The target is an HPt domain-containing protein from Desulfovibrionaceae.

Target sequence (residues named without a prefix): MLRDISRRYFADEFELNEPDVEELIQEALTTLAKGIEKLEQCFDQGHEAAELKEIAHALKGNLLNMGLPDQAQKALDVEDELEQDRELARSHFLALKRELENF

Starting antibody Fv (heavy chain H: and light chain L:, each numbered sequentially): VH: QVQLVQSGAEVKKPGASVKVSCRASGYTINHYYYSWVRQAPGQGLEWMGWINVMFGETDYSQKLQGRVTMTTDTSTNTVYMELRTLQSDDTAVYYCARTVFLYSGLSPSPVFQVWGQGTTVTVSS VL: DVVMTQSPLSLPVTLGQPASISCRSSQSLVDSNGNNTLNWFQQGPGQSPRRLIYKASIRYSGVPDRFSGSGSGTDFTLKISRVEAEDVGVYYCMQSLTTRATFGGGTKVEIK

Predicted complex (target, then binder):
């Protein structure tokens, strides 16, 4: 479902042949997985809000550039919440992570 | 059909400002970046900066930092570039380009997908 | 900023003959995935730029196969195997290693 949305986005936006689209998707998924893992680790290790915001900001950009603006908005919500309510931000991040695991 | 239509040619004096519009048709601007690239007469292409519409984020070339402002208006499906304190070497054709980033590795890689027709700005005394 | 250098600046070519354009960067364009972040554009007379090649060697859809890109790291080449009249114009390389793209100075291809 999300993979199909992102596949169409890459095909449409980059005007590429199917093997090249598939390569782009795999590269994007690898990068996304690393960003998710990093943010989770930093939450678990009690890193400062500013550092968490930088990682969430990068996830936001990644998701938008994969053609997933709804998920990018959820990453922005995490980014905005980190200064106000860290536990809420972490809860929303974990929900976003679960949504992306069904990719 | 996806198009970017830019505002018309402008003639300015040194010290003035110019604001070029770039209106999208066939889609909404909300989920894209937009870059501005200019080309002086007989010269190559020069990247000026980009704006992300959804998040309002910008990045400008070091050369133009402080003189350029990029904005958007989603209600009119338009992006803008304003260049202030014009000098004669700002004479150029100014292009807007719908931009997406290929997220490969740790740094996003820009792709300029759709270009506007260009806007000639002439700065003369 | 990454500096991009093209040569030659002007390339007069006989119709049907090959053309070769060189592009060099001031630093490696290899990203963390091992991809070369080098792009080629064509700008015909009075026209907006048109995408040709990304990742140094991959053609966009609709680009004729007479266009090919090669190279890695800091040295890159665009080749046109048989120049046609429609190929006249200025060719630019562009690095996209970072979000702050920079262009080469251009190579003007013309029929002599």
């Amino acid at each position: 479902m999300l993979r199909d949305i992102s596949r169409r986005y890459f095909a449409d936006e980059f005007e590429l042949n199917e093997p090249d689209v598939e390569e782009l998707i795999q590269e994007a998924l690898t990068t996304l997985a690393k960003g998710i893992e990093k943010l989770e680790q930093c939450f678990d290790q009690g890193h400062e809000a500013a550092e968490l915001k930088e990682i969430a900001h990068a996830l936001k950009g990644n998701l938008l550039n994969m053609g997933l603006p709804d998920q990018a908005q959820k990453a922005l919500d995490v980014e905005d919440e980190l200064e106000q309510d860290r536990e809420l931000a972490r809860s929303h991040f974990l929900a976003l992570k679960r949504e992306l695991e069904n990719f | 059909q996806v198009q970017l239509v830019q505002s018309g040619a402008e003639v300015k004096k040194p010290g003035a400002s110019v604001k070029v519009s770039c209106r999208a048709s066939g889609y909404t601007i909300n989920h894209y970046y937009y870059s501005w690239v200019r080309q002086a007469p007989g010269q190559g292409l020069e990247w000026m900066g980009w704006i992300n519409v959804m998040f309002g984020e910008t990045d400008y070339s070091q050369k133009l930092q402080g003189r350029v402002t990029m904005t958007t208006d989603t209600s009119t499906n338009t992006v803008y570039m304003e260049l202030r304190t014009l000098q004669s070497d700002d004479t150029a054709v100014y292009y807007c380009a719908r931009t997406v980033f290929l997220y490969s590795g740790l740094s996003p890689s820009p792709v300029f997908q759709v270009w506007g027709q260009g806007t000639t700005v002439t700065v003369s005394s | 900023d990454v500096v991009m250098t093209q040569s030659p600046l002007s390339l007069p070519v006989t119709l049907g003959q090959p053309a070769s354009i060189s592009c060099r960067s001031s630093q490696s364009l290899v990203d963390s995935n091992g991809n070369n972040t080098l792009n080629w554009f064509q700008q015909g007379p009075g026209q907006s730029p048109r995408r040709l090649i990304y990742k140094a060697s991959i053609r966009y859809s609709g680009v004729p196969d007479r266009f090919s890109g090669s190279g890695s790291g800091t040295d890159f080449t665009l080749k046109i195997s048989r120049v046609e009249a429609e190929d006249v114009g200025v060719y630019y390389c562009m690095q996209s290693l970072t979000t702050r793209a920079t262009f080469g100075g251009g190579t003007k291809v013309e029929i002599k």

All structures and binding outcomes here are computational estimates, and none has been measured.

## Round 1

What does proline in place of L:Tyr60, in CDR-L2, do to the starting design?

It is predicted to diminish binding and is dropped. The tyrosine rests against target Leu16, whereas proline only grazes Phe14 and Glu15. The salt bridge from L:Arg51 to Glu15 also disappears, so the ring probably helps seat the light chain on this target loop.

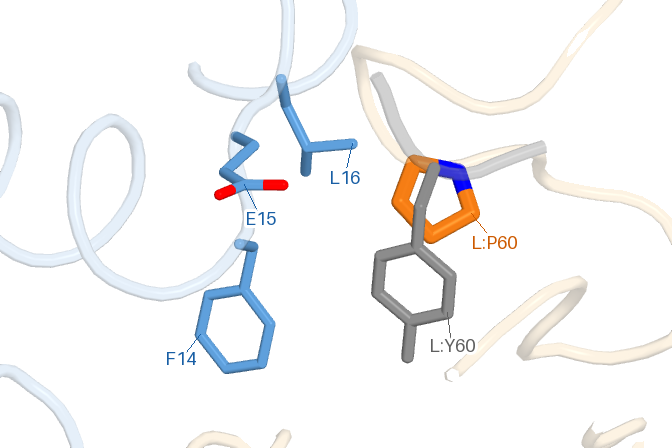
Proline (orange) in place of L:Tyr60 (gray), with target Phe14, Glu15 and Leu16 in blue. These views use one predicted model apiece and draw its polar contacts as dashes; the text goes by what most predictions agree on, which may be fewer bonds.

## Round 2

How does the design fare with threonine in place of H:Glu57 (CDR-H2) and alanine in place of H:Gly105 (CDR-H3)?

Computed binding goes down sharply, and neither edit stays. Beforehand, the glutamate hydrogen-bonds to target His57 and pairs with Lys60, while the glycine backbone hydrogen-bonds to Thr31. Losing the negative charge may matter, but the new complex cannot be modelled reliably.

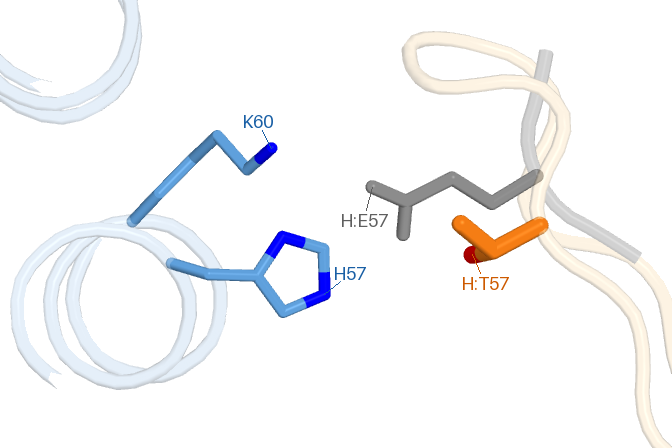
Threonine in place of H:Glu57, with target His57 and Lys60.

## Round 3

What follows from tyrosine in place of H:Asn52 (CDR-H2) together with glutamate in place of H:Arg98 (CDR-H3)?

The pair is predicted to be strongly deleterious and is discarded. The asparagine only brushes target Leu64, but the arginine forms a salt bridge with Glu13. Glutamate could repel that partner, although no dependable structure emerges and neither edit is tested alone.

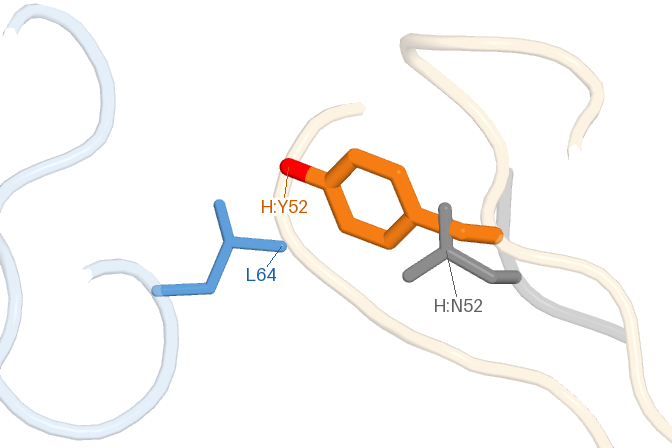
Tyrosine in place of H:Asn52, with target Leu64.

## Round 4

What happens with phenylalanine in place of H:His31 (CDR-H1) and tyrosine in place of H:Ser104 (CDR-H3)?

This variant comes out far behind in the prediction and is set aside. The histidine lies against target Pro69, and the serine hydrogen-bonds to Glu27. Tyrosine might be too bulky for the serine's spot, but the new arrangement is too uncertain to tell.

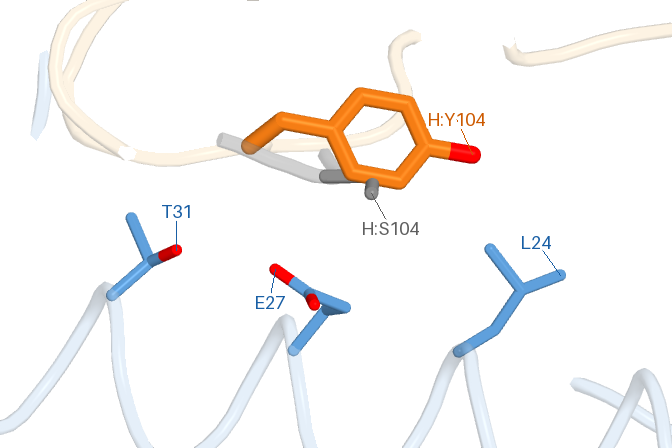
Tyrosine in place of H:Ser104, with target Leu24, Glu27 and Thr31.

## Round 5

Within CDR-H3, what is the effect of tyrosine in place of H:Val100 and glutamate in place of H:Phe101?

Computed binding goes down, leaving the start as the working design. The valine touches target Phe14, while H:Phe101 meets Asn65 and hydrogen-bonds to it through the backbone. Added bulk or charge could disturb these contacts, though the variant's placement is unresolved.

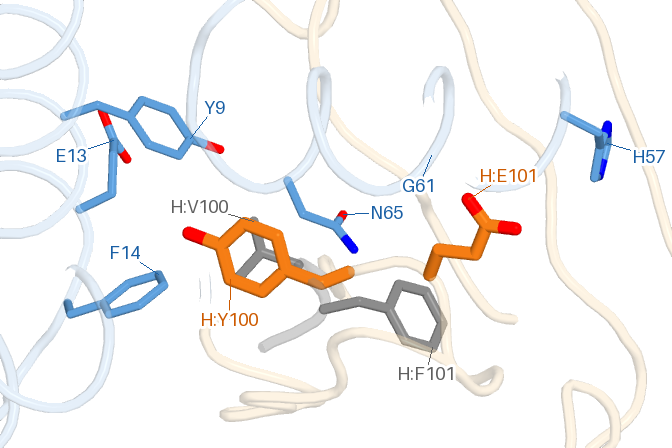
Tyrosine in place of H:Val100 and glutamate in place of H:Phe101, with target Glu13, Phe14 and Asn65.

## Round 6

How does arginine in place of H:Tyr32, in CDR-H1, compare?

It is predicted to boost binding and enters the working design. Tyrosine touches target Glu13 and hydrogen-bonds to it. Arginine forms a salt bridge there and also reaches Tyr9, adding a hydrogen bond. Matching the glutamate's charge seems to outweigh losses elsewhere, including the hydrogen bond from H:Ser104 to Glu27.

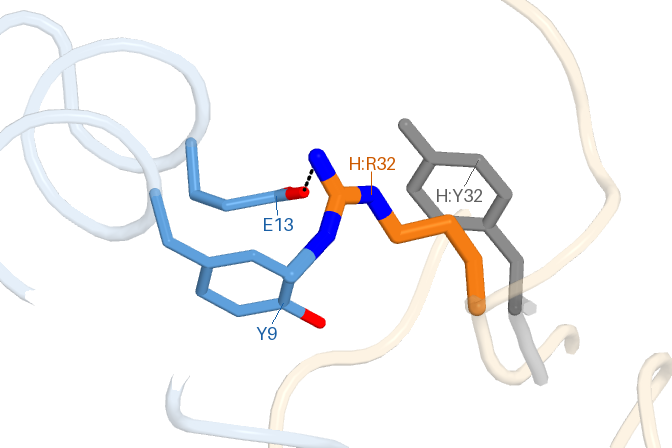
Arginine in place of H:Tyr32, with target Tyr9 and Glu13.

## Round 7

What comes of isoleucine in place of H:Leu102 (CDR-H3) and asparagine in place of L:Asp31 (CDR-L1)?

The pair comes out ahead in the prediction, and both edits carry forward. Isoleucine keeps leucine's contacts with target Phe14 and Leu24 and adds Phe10, suggesting that its branching suits this hydrophobic patch. Neither light-chain residue touches the target consistently, but removing a negative charge near an acidic target could also contribute.

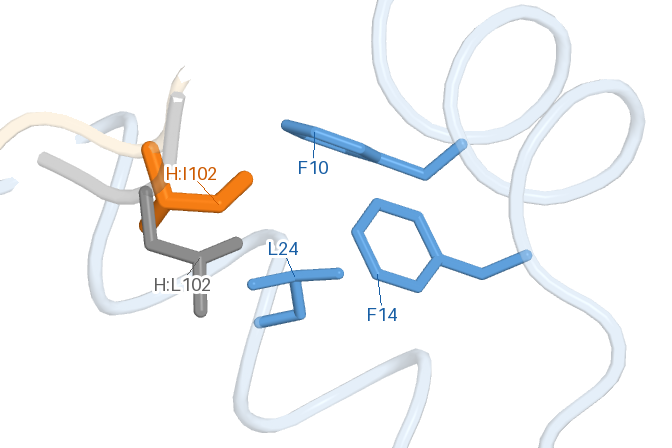
Isoleucine in place of H:Leu102, with target Phe10, Phe14 and Leu24.

## Round 8

In CDR-L2, what do alanine in place of L:Lys55 and valine in place of L:Ile58 do?

Together they are predicted to be neutral, and they are not adopted. Valine preserves isoleucine's contact with target Asp20, while alanine gives up lysine's salt bridges to Glu23 and Glu27. Those bridges may add little overall, perhaps because water competes for the charges.

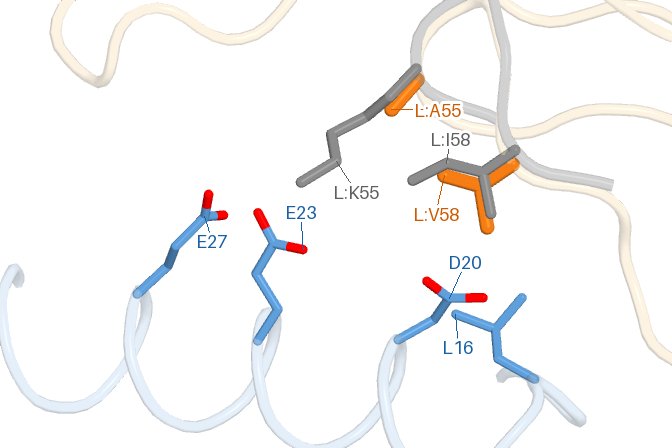
Alanine in place of L:Lys55 and valine in place of L:Ile58, with target Asp20, Glu23 and Glu27.

## Round 9

Where do lysine in place of H:Arg32 and isoleucine in place of H:Gly105 take the design?

They are predicted to diminish binding greatly, so both are dropped. Lysine retains the salt bridge to target Glu13 but lacks arginine's close fit against it and Tyr9. Isoleucine presses on Thr31 and Gly35, where glycine merely skims Thr31, and H:Tyr103 loses contact with Ala58 and Gly61. The extra bulk may displace CDR-H3, though either edit could be responsible.

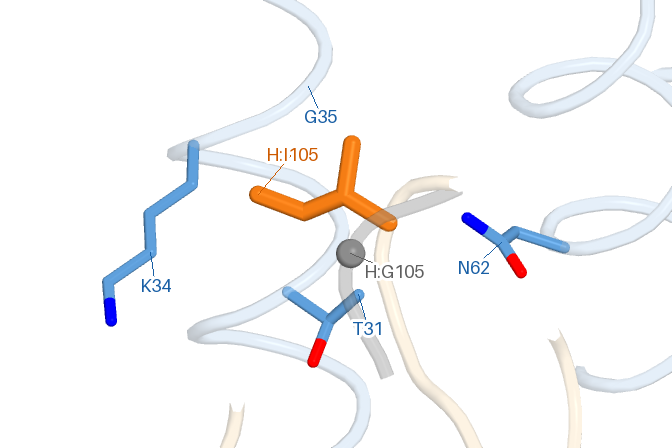
Isoleucine in place of H:Gly105, with target Thr31, Lys34 and Gly35.

## Round 10

What results from glutamine in place of H:Tyr33 (CDR-H1) and valine in place of H:Thr99 (CDR-H3)?

Computed binding goes up, and both join the working design. Tyrosine leans on target Leu64 and Asn65, whereas glutamine hydrogen-bonds to Asn65, a natural pairing of amides. Neither threonine nor valine makes a lasting target contact. The hydrogen bond is a plausible cause, but valine might help by shaping the loop.

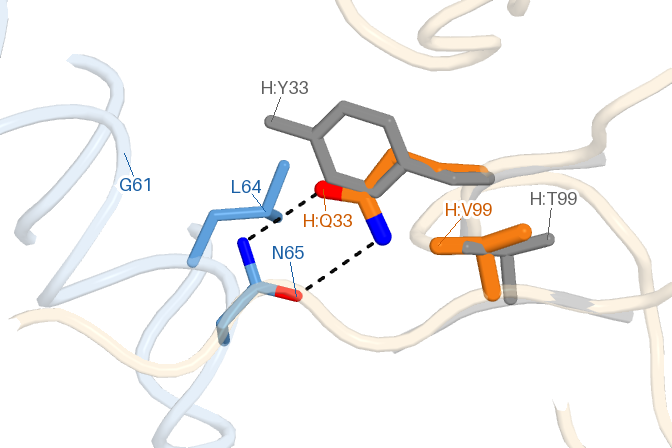
Glutamine in place of H:Tyr33 and valine in place of H:Thr99, with target Gly61, Leu64 and Asn65.

## Round 11

How does the working design respond to histidine in place of H:Tyr27, in CDR-H1?

Computed binding stays about level, and tyrosine is retained. Its ring touches target Asp12, while histidine finds no stable partner, suggesting that this contact contributes little.

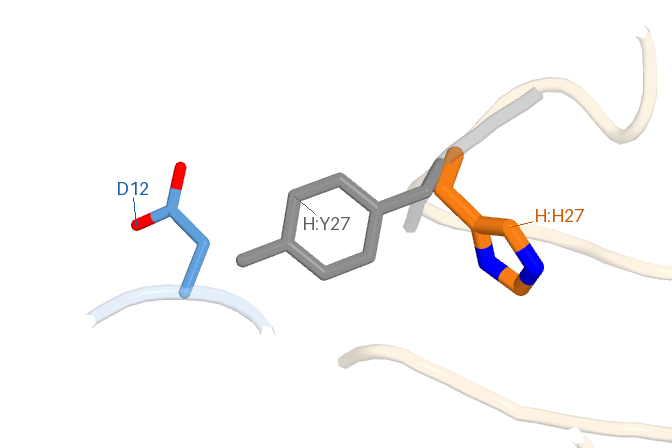
Histidine in place of H:Tyr27, with target Asp12.

## Round 12

What about glycine in place of H:Tyr103, in CDR-H3, combined with valine in place of L:Ile58?

The combination is predicted to be highly deleterious and is rejected. Tyrosine lies across target Ala58, Gly61 and Asn62, with its backbone hydrogen-bonded to Thr31. Glycine leaves only faint contact with Thr31 and Asn62, and valine loses isoleucine's contact with Asp20. Since the valine belongs to the neutral pair in round 8, the missing ring is the likelier cause.

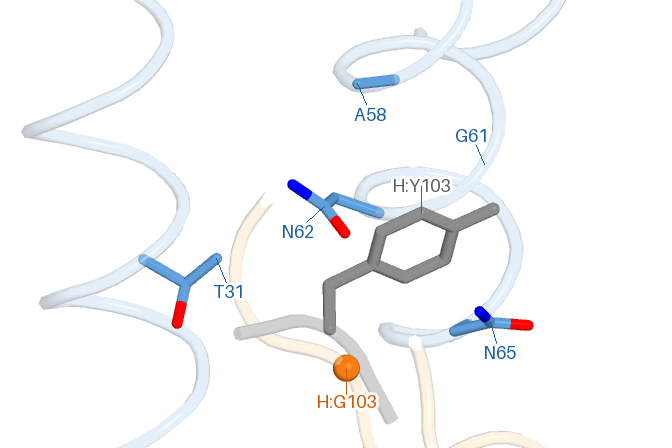
Glycine in place of H:Tyr103, with target Thr31, Ala58, Gly61 and Asn62.

## Round 13

How do leucine in place of H:Tyr103 and lysine in place of H:Gly105 perform?

They come out far behind in the prediction, and neither is kept. Leucine touches target Ala28, Thr31, Asn62, Asn65 and Met66, but gives up Ala58, Gly61 and the backbone hydrogen bond to Thr31. Lysine, like glycine, makes only glancing contact. H:Phe101 also loses its hydrogen bond to Asn65, suggesting that one or both edits shift the loop.

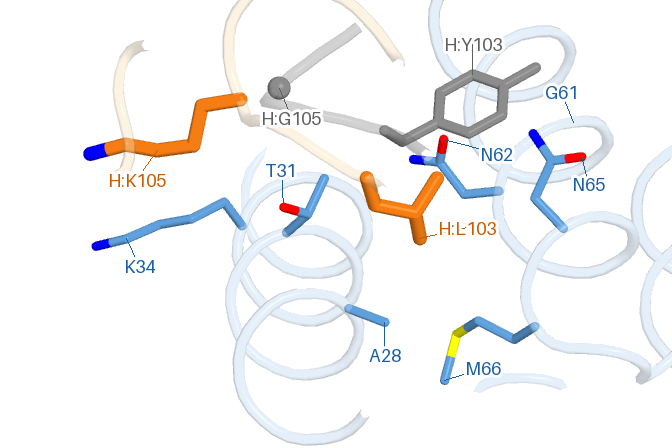
Leucine in place of H:Tyr103 and lysine in place of H:Gly105, with target Thr31, Lys34, Asn62 and Asn65.

## Round 14

What is the outcome of histidine in place of H:Phe101?

The edit is predicted to be neutral, so phenylalanine stays. Both residues hydrogen-bond to target Asn65 through the backbone, which may explain why one ring can stand in for the other.

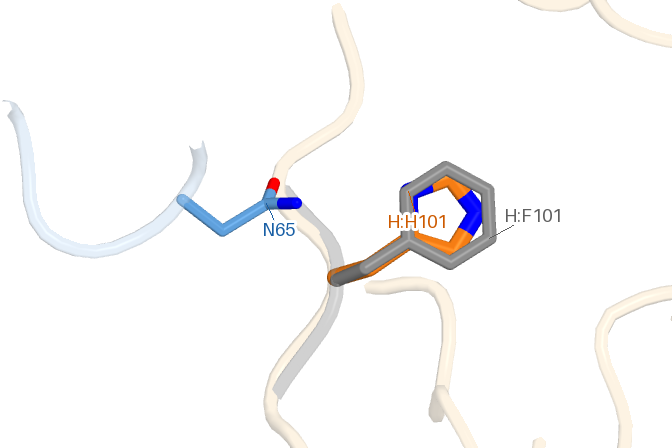
Histidine in place of H:Phe101, with target Asn65.

## Round 15

What does glycine in place of H:Tyr103 do on its own?

Computed binding goes down steeply, and the working design keeps its tyrosine. The ring's fit against target Ala58, Gly61 and Asn62 is lost, along with the backbone hydrogen bond to Thr31. H:Phe101 also loses its bond to Asn65, and H:Ile102 its contact with Phe10. The tyrosine therefore appears to anchor its neighbours as well.

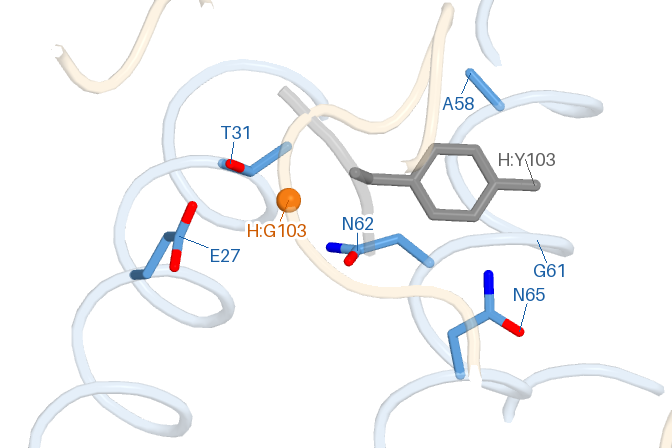
Glycine in place of H:Tyr103, with target Thr31, Ala58, Gly61, Asn62 and Asn65.

## Round 16

How does histidine in place of L:Asn33, in CDR-L1, turn out?

It comes out roughly even in the prediction and is not carried forward. Asparagine scarcely reaches target Thr31, whereas histidine hydrogen-bonds to it and rests against Glu27. The contacts do not explain why this brings no predicted gain.

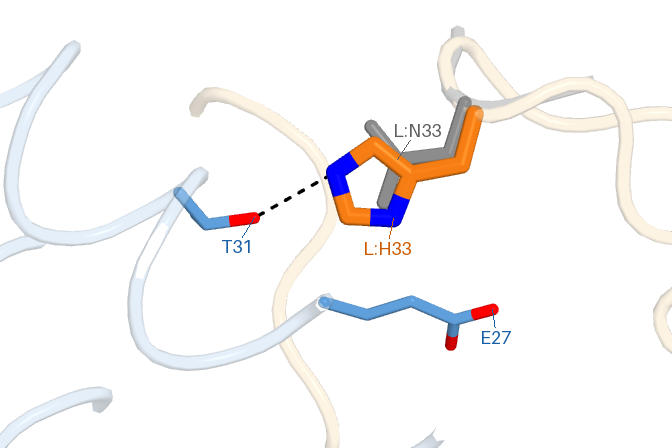
Histidine in place of L:Asn33, with target Glu27 and Thr31.

## Round 17

What happens with serine in place of L:Tyr54, a framework residue?

The edit is predicted to be deleterious and is left out. Tyrosine covers target Phe14 and Leu16, while serine makes no persistent contact, probably being too short and polar for this patch. L:Arg51 also loses its hydrogen bond to the Glu13 backbone.

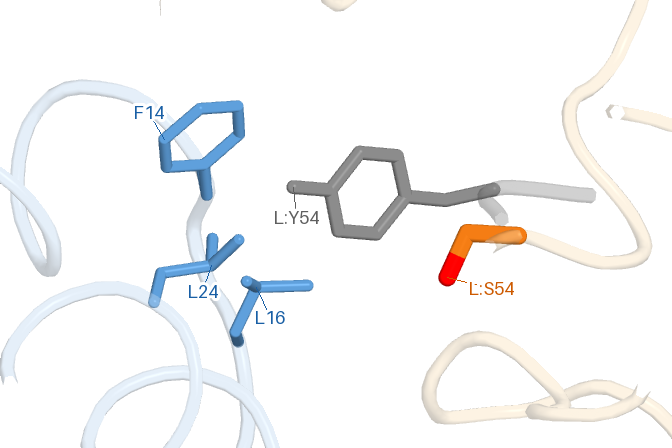
Serine in place of L:Tyr54, with target Phe14, Leu16 and Leu24.

## What the predictions favor

The best design overall is the one from round 10, which comes out far ahead of the start in the prediction. It carries H:Arg32, H:Gln33, H:Val99, H:Ile102 and L:Asn31.

Final sequence: VH: QVQLVQSGAEVKKPGASVKVSCRASGYTINHRQYSWVRQAPGQGLEWMGWINVMFGETDYSQKLQGRVTMTTDTSTNTVYMELRTLQSDDTAVYYCARVVFIYSGLSPSPVFQVWGQGTTVTVSS VL: DVVMTQSPLSLPVTLGQPASISCRSSQSLVNSNGNNTLNWFQQGPGQSPRRLIYKASIRYSGVPDRFSGSGSGTDFTLKISRVEAEDVGVYYCMQSLTTRATFGGGTKVEIK

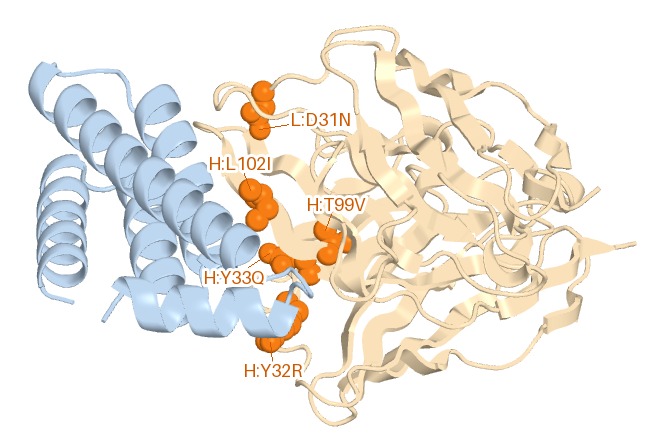
The final complex, with the target pale blue, the binder pale orange and side chains that differ from the start as orange spheres.

The predictions favor an interface anchored by CDR-H3, with the ring of H:Tyr103 against target Ala58, Gly61 and Asn62, and backbone hydrogen bonds to Thr31 and Asn65. The hydrophobic surface of Phe10, Phe14, Leu16 and Leu24 appears to suit branched side chains at H:Val100 and H:Ile102 and aromatic ones at L:Tyr54 and L:Tyr60. H:Phe55 covers another patch around Leu64 and Leu76, though no edit tests it.

Among polar contacts, the predictions favor positive charge beside target Glu13, supplied by H:Arg32 and H:Arg98, and an amide at H:Gln33 facing Asn65. Of the retained edits, only H:Arg32 is predicted to be beneficial in a round of its own, as the others arrive in pairs.

The clearest things to avoid are small replacements for H:Tyr103, L:Tyr54 and L:Tyr60. On the weaker evidence of paired edits, the predictions also favor keeping H:Ser104 and H:Gly105 small, keeping H:Glu57 acidic opposite target Lys60, and avoiding glutamate in place of H:Arg98 or H:Phe101.